# Reading a thioredoxin minibinder one mutation at a time

The target was thioredoxin: MAETGAEIQAVTDAEFESIVLKADRPVLVDFWAAWCGPCRMIAPIVEQLHGELGDKVTVMKMDIDENPATPISLGIASIPTVIIFKDGKPADRTVGYRPNMKGDLKAKLEALISPA

The starting design was a minibinder of 70 residues: QVKNYEEFAYLFIKKIMEIYERKGKKEPVTHEEIDEVLHEVAVELGYNRNVFDFGAAKLIKALRKEGIVQ

Structure prediction before any mutation:
């Protein structure tokens, strides 16, 4: 079942463990900031992934200006960075915008989805 | 990834201040203008324009505290 809401939900430093690390399914997190032009180019890609896989994966975003602790603890040195989490661990990390990155991210998410 | 932080910081701040001064020091430099400056600096210094390092984030936070940028 596709998610009825189109909007990607934000996650905070305080919520990260419960929402992302302890999730029972894959979680994609888009790390961004308002001044980051390439981050804006990733936004429609993660929105499309949310629309296509949102019934099986969780898609979140994190503003690194508002939430500095989590990016530091994850060793994120730059943005945009997209990390896919599974079973409390990073399963994939993509740094920087690339025009064709959606297909790669989708394939990685699909590989992590548990059989229903 | 920024290879020479001192050179990046000097050029970035210089370009931001040029915009701020053109606005009469009365309006903060916008997120779109910050992005334009980051792009220009990346081109001039020959680094990857598809990623911005956390050194940029720290500079932007400092300028925001001074009311220079959004």
């Amino acid at each position: 079942m596709a998610e009825t809401g189109a909007e990607i939900q934000a996650v905070t430093d305080a919520e990260f463990e419960s929402i992302v690390l302890k999730a029972d399914r894959p979680v994609l997190v888009d790390f961004w900031a308002a001044w980051c032009g390439p981050c804006r180019m990733i936004a429609p890609i993660v929105e499309q992934l949310h629309g296509e896989l949102g019934d099986k994966v969780t898609v979140m975003k994190m503003d690194i200006d508002e939430n500095p602790a989590t990016p530091i603890s994850l060793g994120i040195a730059s943005i945009p960075t997209v990390i896919i989490f599974k079973d409390g661990k990073p399963a994939d990390r993509t740094v920087g915008y690339r025009p064709n990155m959606k297909g790669d991210l989708k394939a990685k998410l699909e590989a992590l989805i548990s059989p229903a | 990834q920024v290879k020479n932080y001192e050179e990046f910081a000097y050029l970035f701040i210089k370009k931001i201040m040029e915009i701020y001064e053109r606005k009469g020091k009365k309006e903060p430099v916008t997120h779109e203008e910050i992005d334009e400056v980051l792009h220009e600096v990346a081109v001039e210094l020959g680094y990857n324009r598809n990623v911005f390092d956390f050194g940029a984030a720290k500079l932007i936070k400092a300028l925001r505290k001074e009311g220079i940028v959004q």

The site on the target included the stretch from A34 to R40, which contains the large aromatic side chain of W35. Nearby lay I64, D65 and P71, a loop running from I76 to P80, and the segment from V95 to Y97.

The starting binder met this surface with two helices. From helix 2, its H31, I34 and L38 touched target W35, while its D35 engaged target G37 and R40. From helix 3, its A57 and I60 also touched W35, its F54 lay against the loop around target A77, and its K61 and R64 reached target D65.

All structures and outcomes here were computed, and none was measured in an assay. Each step made one mutation in the running best, the most favored binder up to that point, and was judged against it.

## Step 1: F52Y

Here F52Y raised predicted binding by a large margin. The phenylalanine, in a binder loop, had made no consistent contact with the target. Tyrosine rested against target W35, C36 and P38, and its backbone formed a hydrogen bond with the backbone of target I79. Binder N50, V51 and F54 also gained contacts, with target Y97, G96 and I79 respectively.

Tyrosine adds only a hydroxyl, yet the new hydrogen bond did not use that group. The gain may therefore have come from a better seating of the whole loop. F52Y was carried forward.

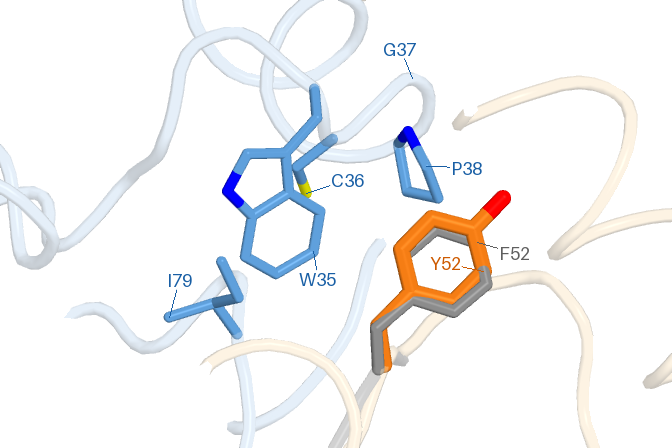
F52Y with target W35, C36, G37, P38 and I79, showing the old side chain in gray, the new one in orange and the target residues in blue. Only one of the repeated predictions is pictured each time, with dashes for its possible hydrogen bonds; the description keeps to bonds found in a majority of the models.

## Step 2: L38A

The L38A variant fell far short of the running best in the prediction. Leucine on binder helix 2 had leaned against target W35, and with alanine the binder could not be placed reliably. Cutting the side chain back to a methyl group probably removed nonpolar support for the tryptophan ring. Leucine stayed.

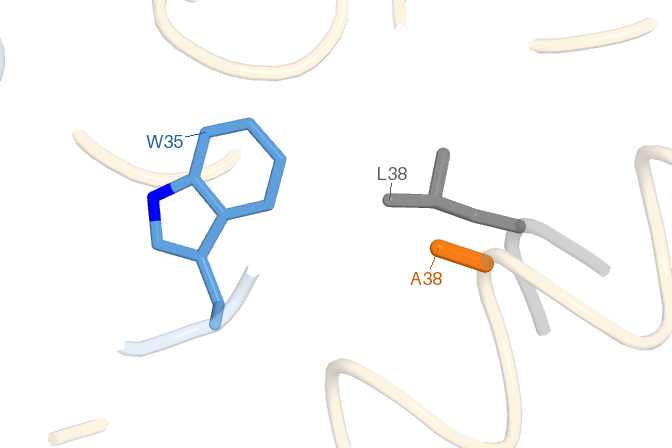
L38A on the binder, beside target W35.

## Step 3: D53R

The computed affinity of D53R, set against the running best, came out far behind. The aspartate, in the binder loop, had only grazed target A77 and S78, and the arginine variant had no dependable bound arrangement. Such faint contacts do not explain so large a loss. Aspartate just before a helix often stabilizes its first turn, so one possibility is that D53 helped organize the start of helix 3. The mutation was dropped.

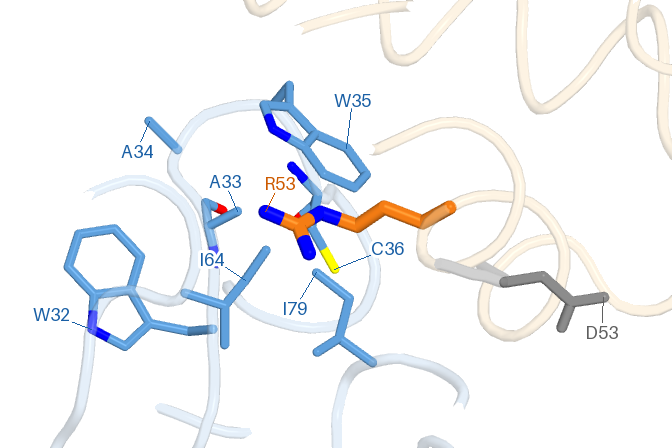
D53R laid onto the earlier design's pose, with target residues including W35, C36, I64 and I79.

## Step 4: F54L

The mutation modelled in this case was F54L, and it appeared to enhance binding. On binder helix 3, phenylalanine had touched target I64, P71, I76, A77, S78 and I79. Leucine gave up P71 but kept the others, along with the hydrogen bond between its backbone and that of target A77.

A smaller, more flexible hydrophobic side chain may have fitted this patch more comfortably than a flat ring. Touching more residues does not always mean a better fit. F54L joined F52Y in the running best.

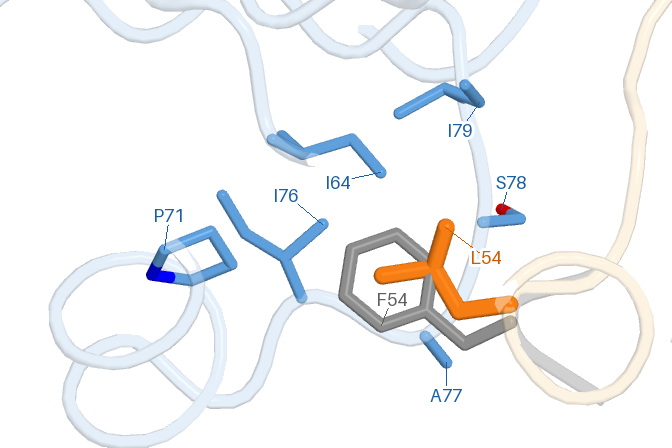
F54L among target I64, P71 and I76 to I79.

## Step 5: Y52Q

With Y52Q, expected binding deteriorated sharply. The binder's loop tyrosine had lain against target W35, C36 and P38 and paired its backbone with target I79, whereas glutamine left the binder's placement uncertain.

Glutamine offers the same backbone and a polar tip, but no broad ring. Since phenylalanine had also done much worse than tyrosine, this position seemed to need the ring and hydroxyl together. Tyrosine was retained.

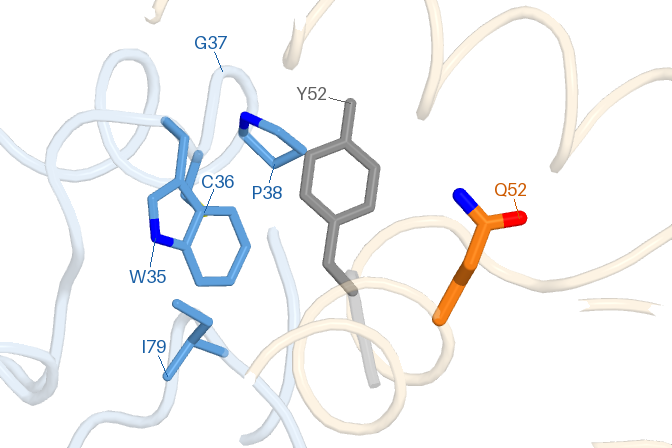
Y52Q superimposed on the earlier design's pose, with target W35 to P38 and I79.

## Step 6: L54V

Here L54V lowered predicted binding. Valine on helix 3 kept the backbone hydrogen bond to target A77 and most of leucine's neighbors, but no longer reached target I79. Binder N50 lost both its packing and its backbone hydrogen bond with target Y97, binder V51 shifted from target G96 to V95, and binder A56 picked up target W35.

Valine is one carbon smaller than leucine and may have underfilled the patch, disturbing the neighboring binder loop. The running best kept leucine.

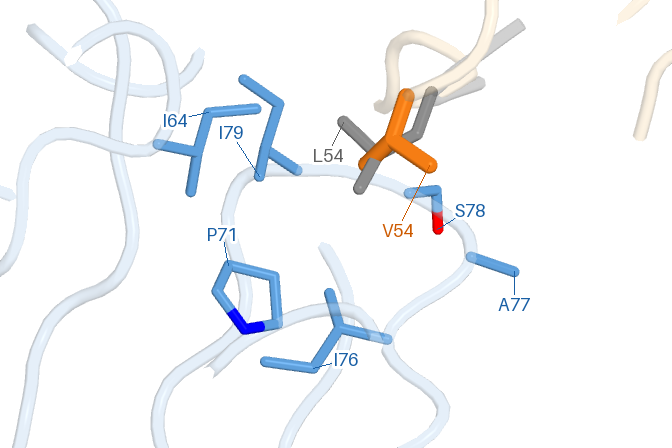
L54V with target I64, P71 and the loop residues I76 to I79.

## Step 7: A57D

A57D was predicted to underperform the running best by a wide margin. The alanine on binder helix 3 had sat against target W35, and no trustworthy complex emerged with aspartate. Burying a carboxylate means stripping away its water, a cost that a mostly nonpolar ring would probably repay poorly. Repulsion from nearby target D65 may have added to it. Alanine remained.

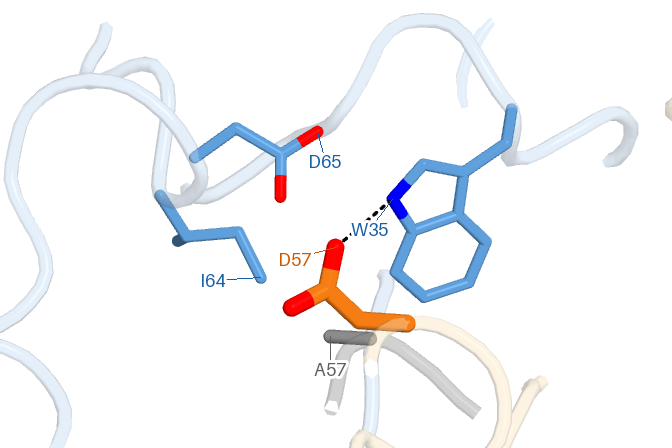
A57D near target W35, I64 and D65.

## Step 8: I34S

The modelled affinity of I34S came out far below that of the running best. Isoleucine on binder helix 2 had been another of the side chains gathered around target W35. With serine, the prediction did not settle on a clear binding mode. A small polar residue probably left the ring less well covered, and may have loosened the binder's own packing too. I34S was set aside.

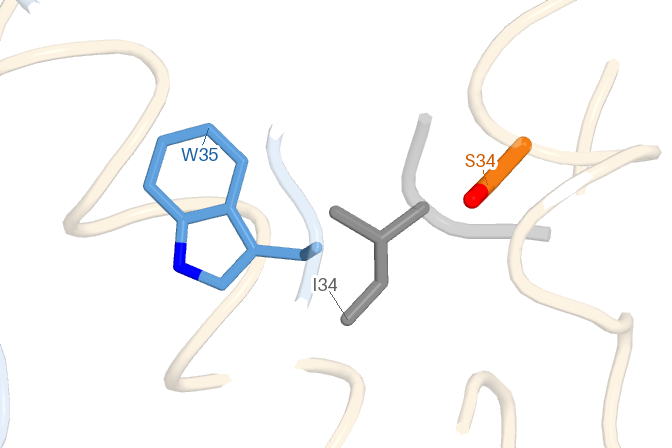
I34S on the binder, next to target W35.

## Step 9: L38F

When L38F was modelled, it appeared to impair binding severely. Phenylalanine on helix 2 touched target W35 just as leucine had, so the contacts alone do not account for the result. Both a smaller and a larger nonpolar residue had now fared poorly at binder position 38, which suggests that shape mattered as well as hydrophobicity. Leucine again stayed.

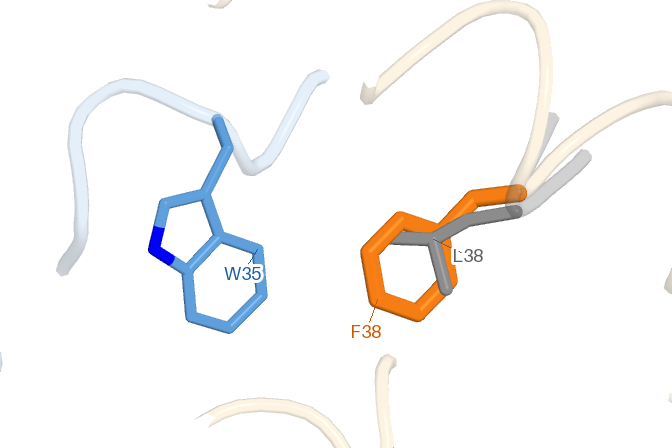
L38F on the binder, with target W35.

## Step 10: R49P

For R49P, predicted binding improved relative to the running best. Arginine and proline at this binder loop position each only brushed target P38, so no new contact explained the gain. Proline restricts backbone rotation, and it may have held the loop in a shape that presented binder N50, V51 and Y52 to the target. R49P was carried forward with F52Y and F54L.

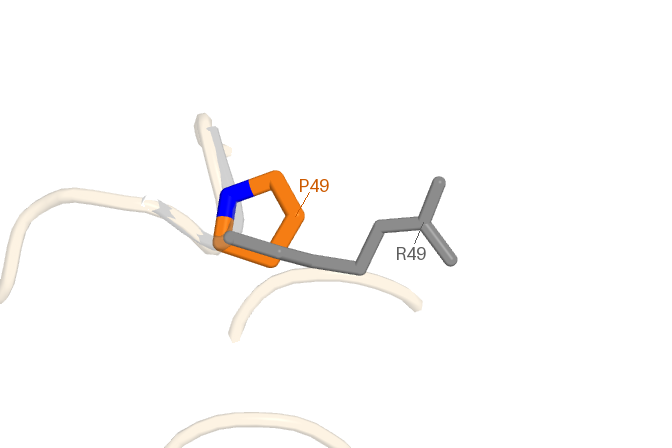
R49P on the binder, with no target residue close enough to be drawn.

## Step 11: D35N

Here D35N weakened computed binding. Aspartate on binder helix 2 had made a hydrogen bond to the backbone of target G37 and a salt bridge with target R40. Asparagine, similar in shape but neutral, kept only the hydrogen bond. Binder E32 took up a salt bridge with R40, while binder L54 lost touch with target I64.

The negative charge thus seemed useful at position 35 itself, since the replacement bridge did not make up the difference. Aspartate was kept.

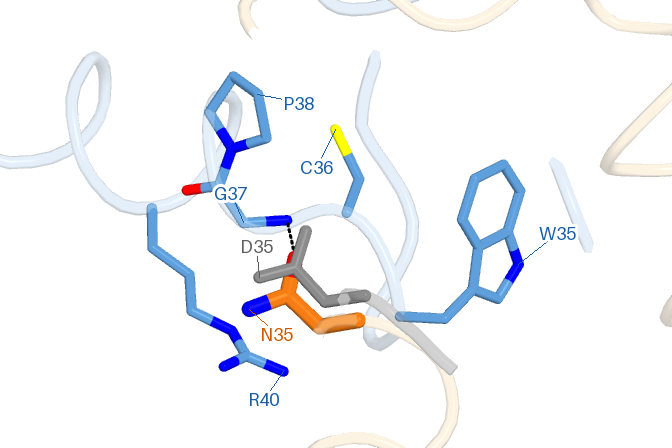
D35N on the binder, facing target W35 to P38 and R40.

## Step 12: R64K

The R64K variant roughly matched the running best in predicted binding. Arginine on binder helix 3 had formed a salt bridge with target D65, whereas lysine, though also positive, found no lasting partner on the target. The bridge apparently contributed little, as can happen when water competes for both charges. The running best was unchanged.

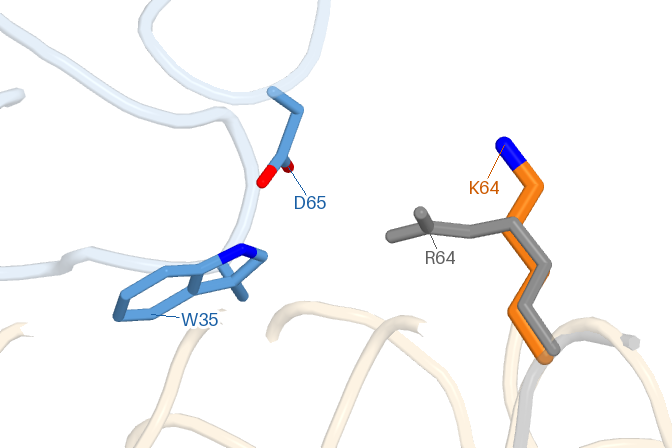
R64K with target W35 and D65.

## Step 13: L54I

The expected affinity of L54I, set against the running best, came out about even. Isoleucine on helix 3 kept contact with target I64, I76 and A77, including the backbone hydrogen bond to A77. It lost target S78 and I79, while binder A56 gained target W35.

This helps in reading step 6. Isoleucine, like valine, branches close to the backbone and missed I79, so neither feature alone explains valine's result. Valine's smaller size and the accompanying loop changes are likelier causes. Leucine remained in place.

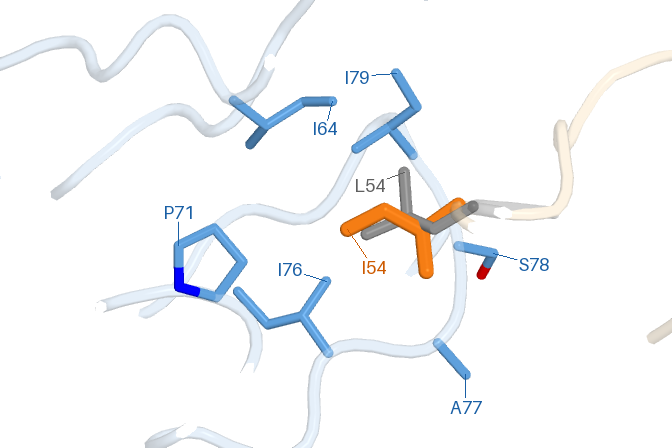
L54I beside target I64, P71 and I76 to I79.

## Step 14: H31D

Modelled next was H31D, which appeared to leave binding essentially unaffected. Histidine and aspartate on binder helix 2 both touched target A34 and W35. Aspartate had been very costly at binder position 57, so the neighbors of that tryptophan were not equivalent. Position 31 perhaps left a charge more open to water. The running best kept histidine.

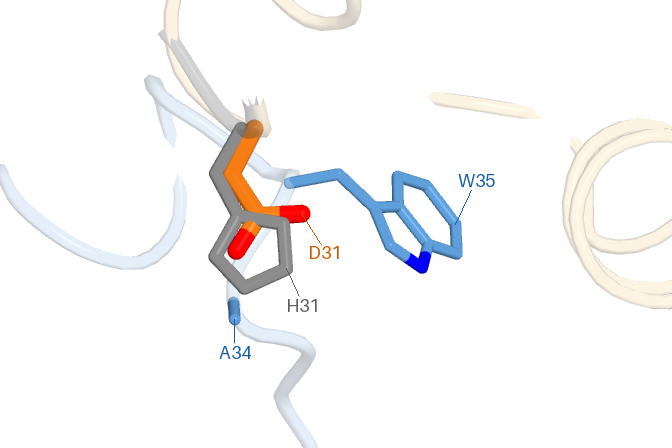
H31D alongside target A34 and W35.

## Step 15: R64A

With R64A, computed binding persisted almost unchanged. Alanine on helix 3 gave up the salt bridge to target D65 and made no regular contact in its place. Lysine had at least preserved the positive charge, so this result suggested that the charge was dispensable as well. With nothing gained, arginine stayed.

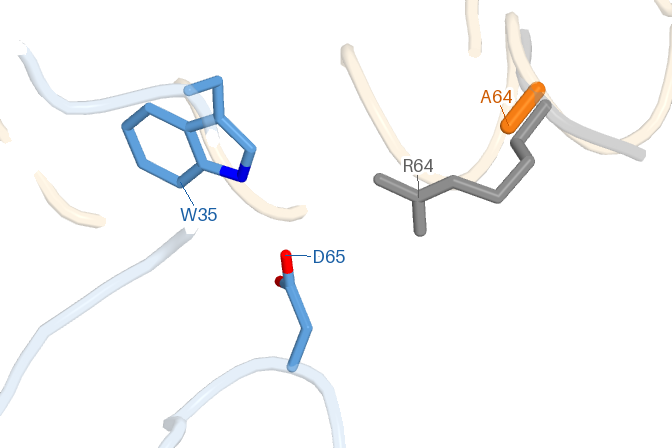
R64A shown with target W35 and D65.

## Step 16: H31Y

Here H31Y kept predicted binding about steady. Tyrosine on helix 2 met target A34 and W35, as histidine had. Side chains of quite different size and charge had now performed alike at binder position 31, suggesting that it bordered the interface without needing a close fit. H31Y was not adopted.

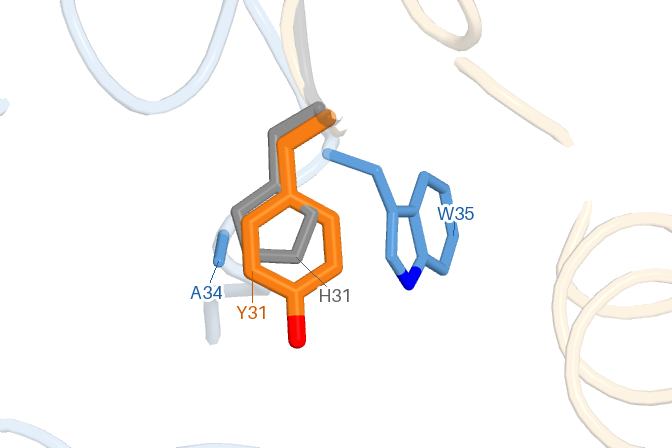
H31Y next to target A34 and W35.

## Step 17: D35K

D35K underperformed the running best in the prediction. Lysine on binder helix 2 touched target G37 without aspartate's hydrogen bond, and it put a positive charge near target R40 in place of the salt bridge. Binder E32 again paired with R40, but binder Y52 lost target W35 and C36, and binder L54 lost target I64.

Repulsion may have contributed, although neutral asparagine had also fallen behind. The simplest reading of both variants is that losing the negative charge was costly. Aspartate was retained.

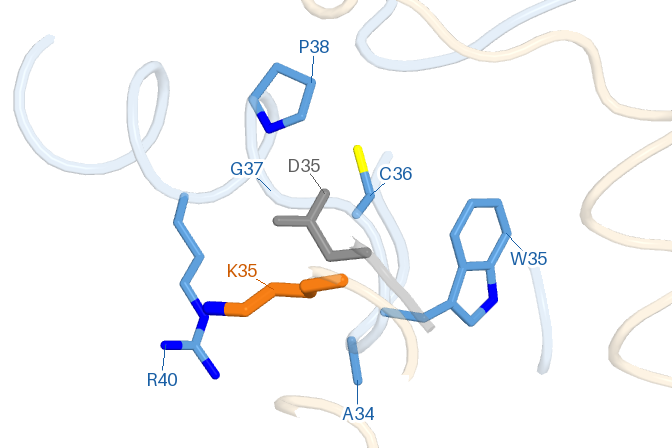
D35K on the binder, with target A34 to P38 and R40.

## Step 18: A57L

The modelled affinity of A57L came out roughly level with the running best. Alanine on helix 3 had touched only target W35. Leucine also reached target I64 and D65, and binder K61 gained a salt bridge with D65, but these additions brought no clear benefit. Because leucine fitted, aspartate's loss in step 7 more likely reflected charge than bulk. Alanine was kept.

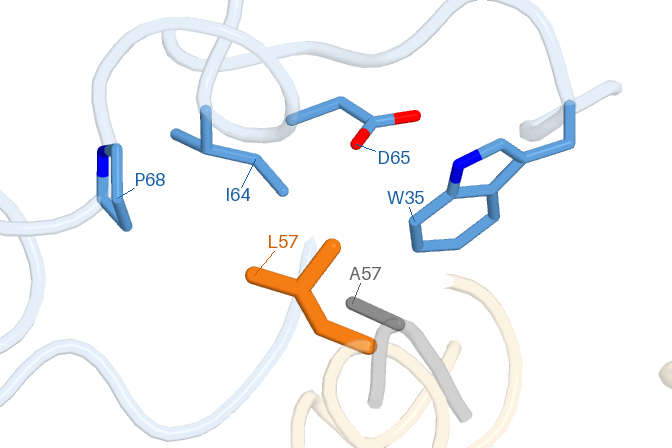
A57L among target W35, I64, D65 and P68.

## The final design

The best design overall carried R49P, F52Y and F54L, and its predicted binding was far better than that of the starting design.

Its sequence was: QVKNYEEFAYLFIKKIMEIYERKGKKEPVTHEEIDEVLHEVAVELGYNPNVYDLGAAKLIKALRKEGIVQ

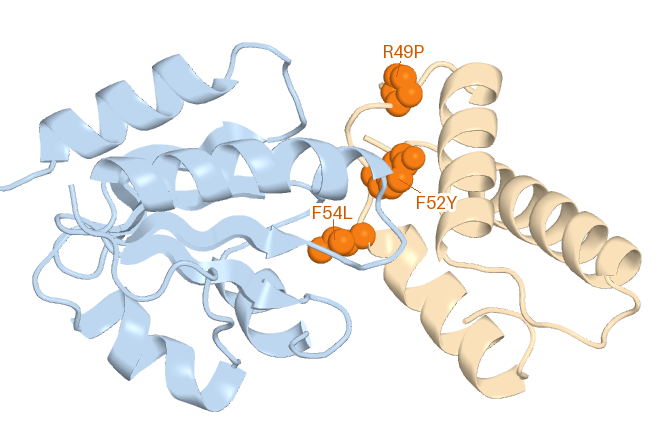
The whole final complex, with the target in pale blue, the binder in pale orange and the side chains that differ from the start as orange spheres.

## What this target wants from a binder

The predictions favored a fitted, largely nonpolar surround for target W35, built from binder I34, L38, Y52, A57 and I60. Leucine was much preferred to alanine or phenylalanine at 38, while 57 accepted alanine or leucine. Serine at 34 and aspartate at 57 were choices to avoid. I60 was never varied.

They also favored backbone hydrogen bonds from binder positions 50, 52 and 54 to target Y97, I79 and A77 respectively. Tyrosine was clearly the best residue tried at 52. At 54, leucine did better than phenylalanine or valine, and isoleucine did about as well as leucine. In the binder loop, proline at 49 and aspartate at 53 were each preferred to arginine, possibly through their effects on backbone shape.

Among the charged contacts, the predictions favored keeping binder D35 opposite target G37 and R40, and avoiding a neutral or positive replacement. Binder positions 31 and 64 tolerated every mutation tried, making them the likeliest places to allow variation at little cost to predicted binding.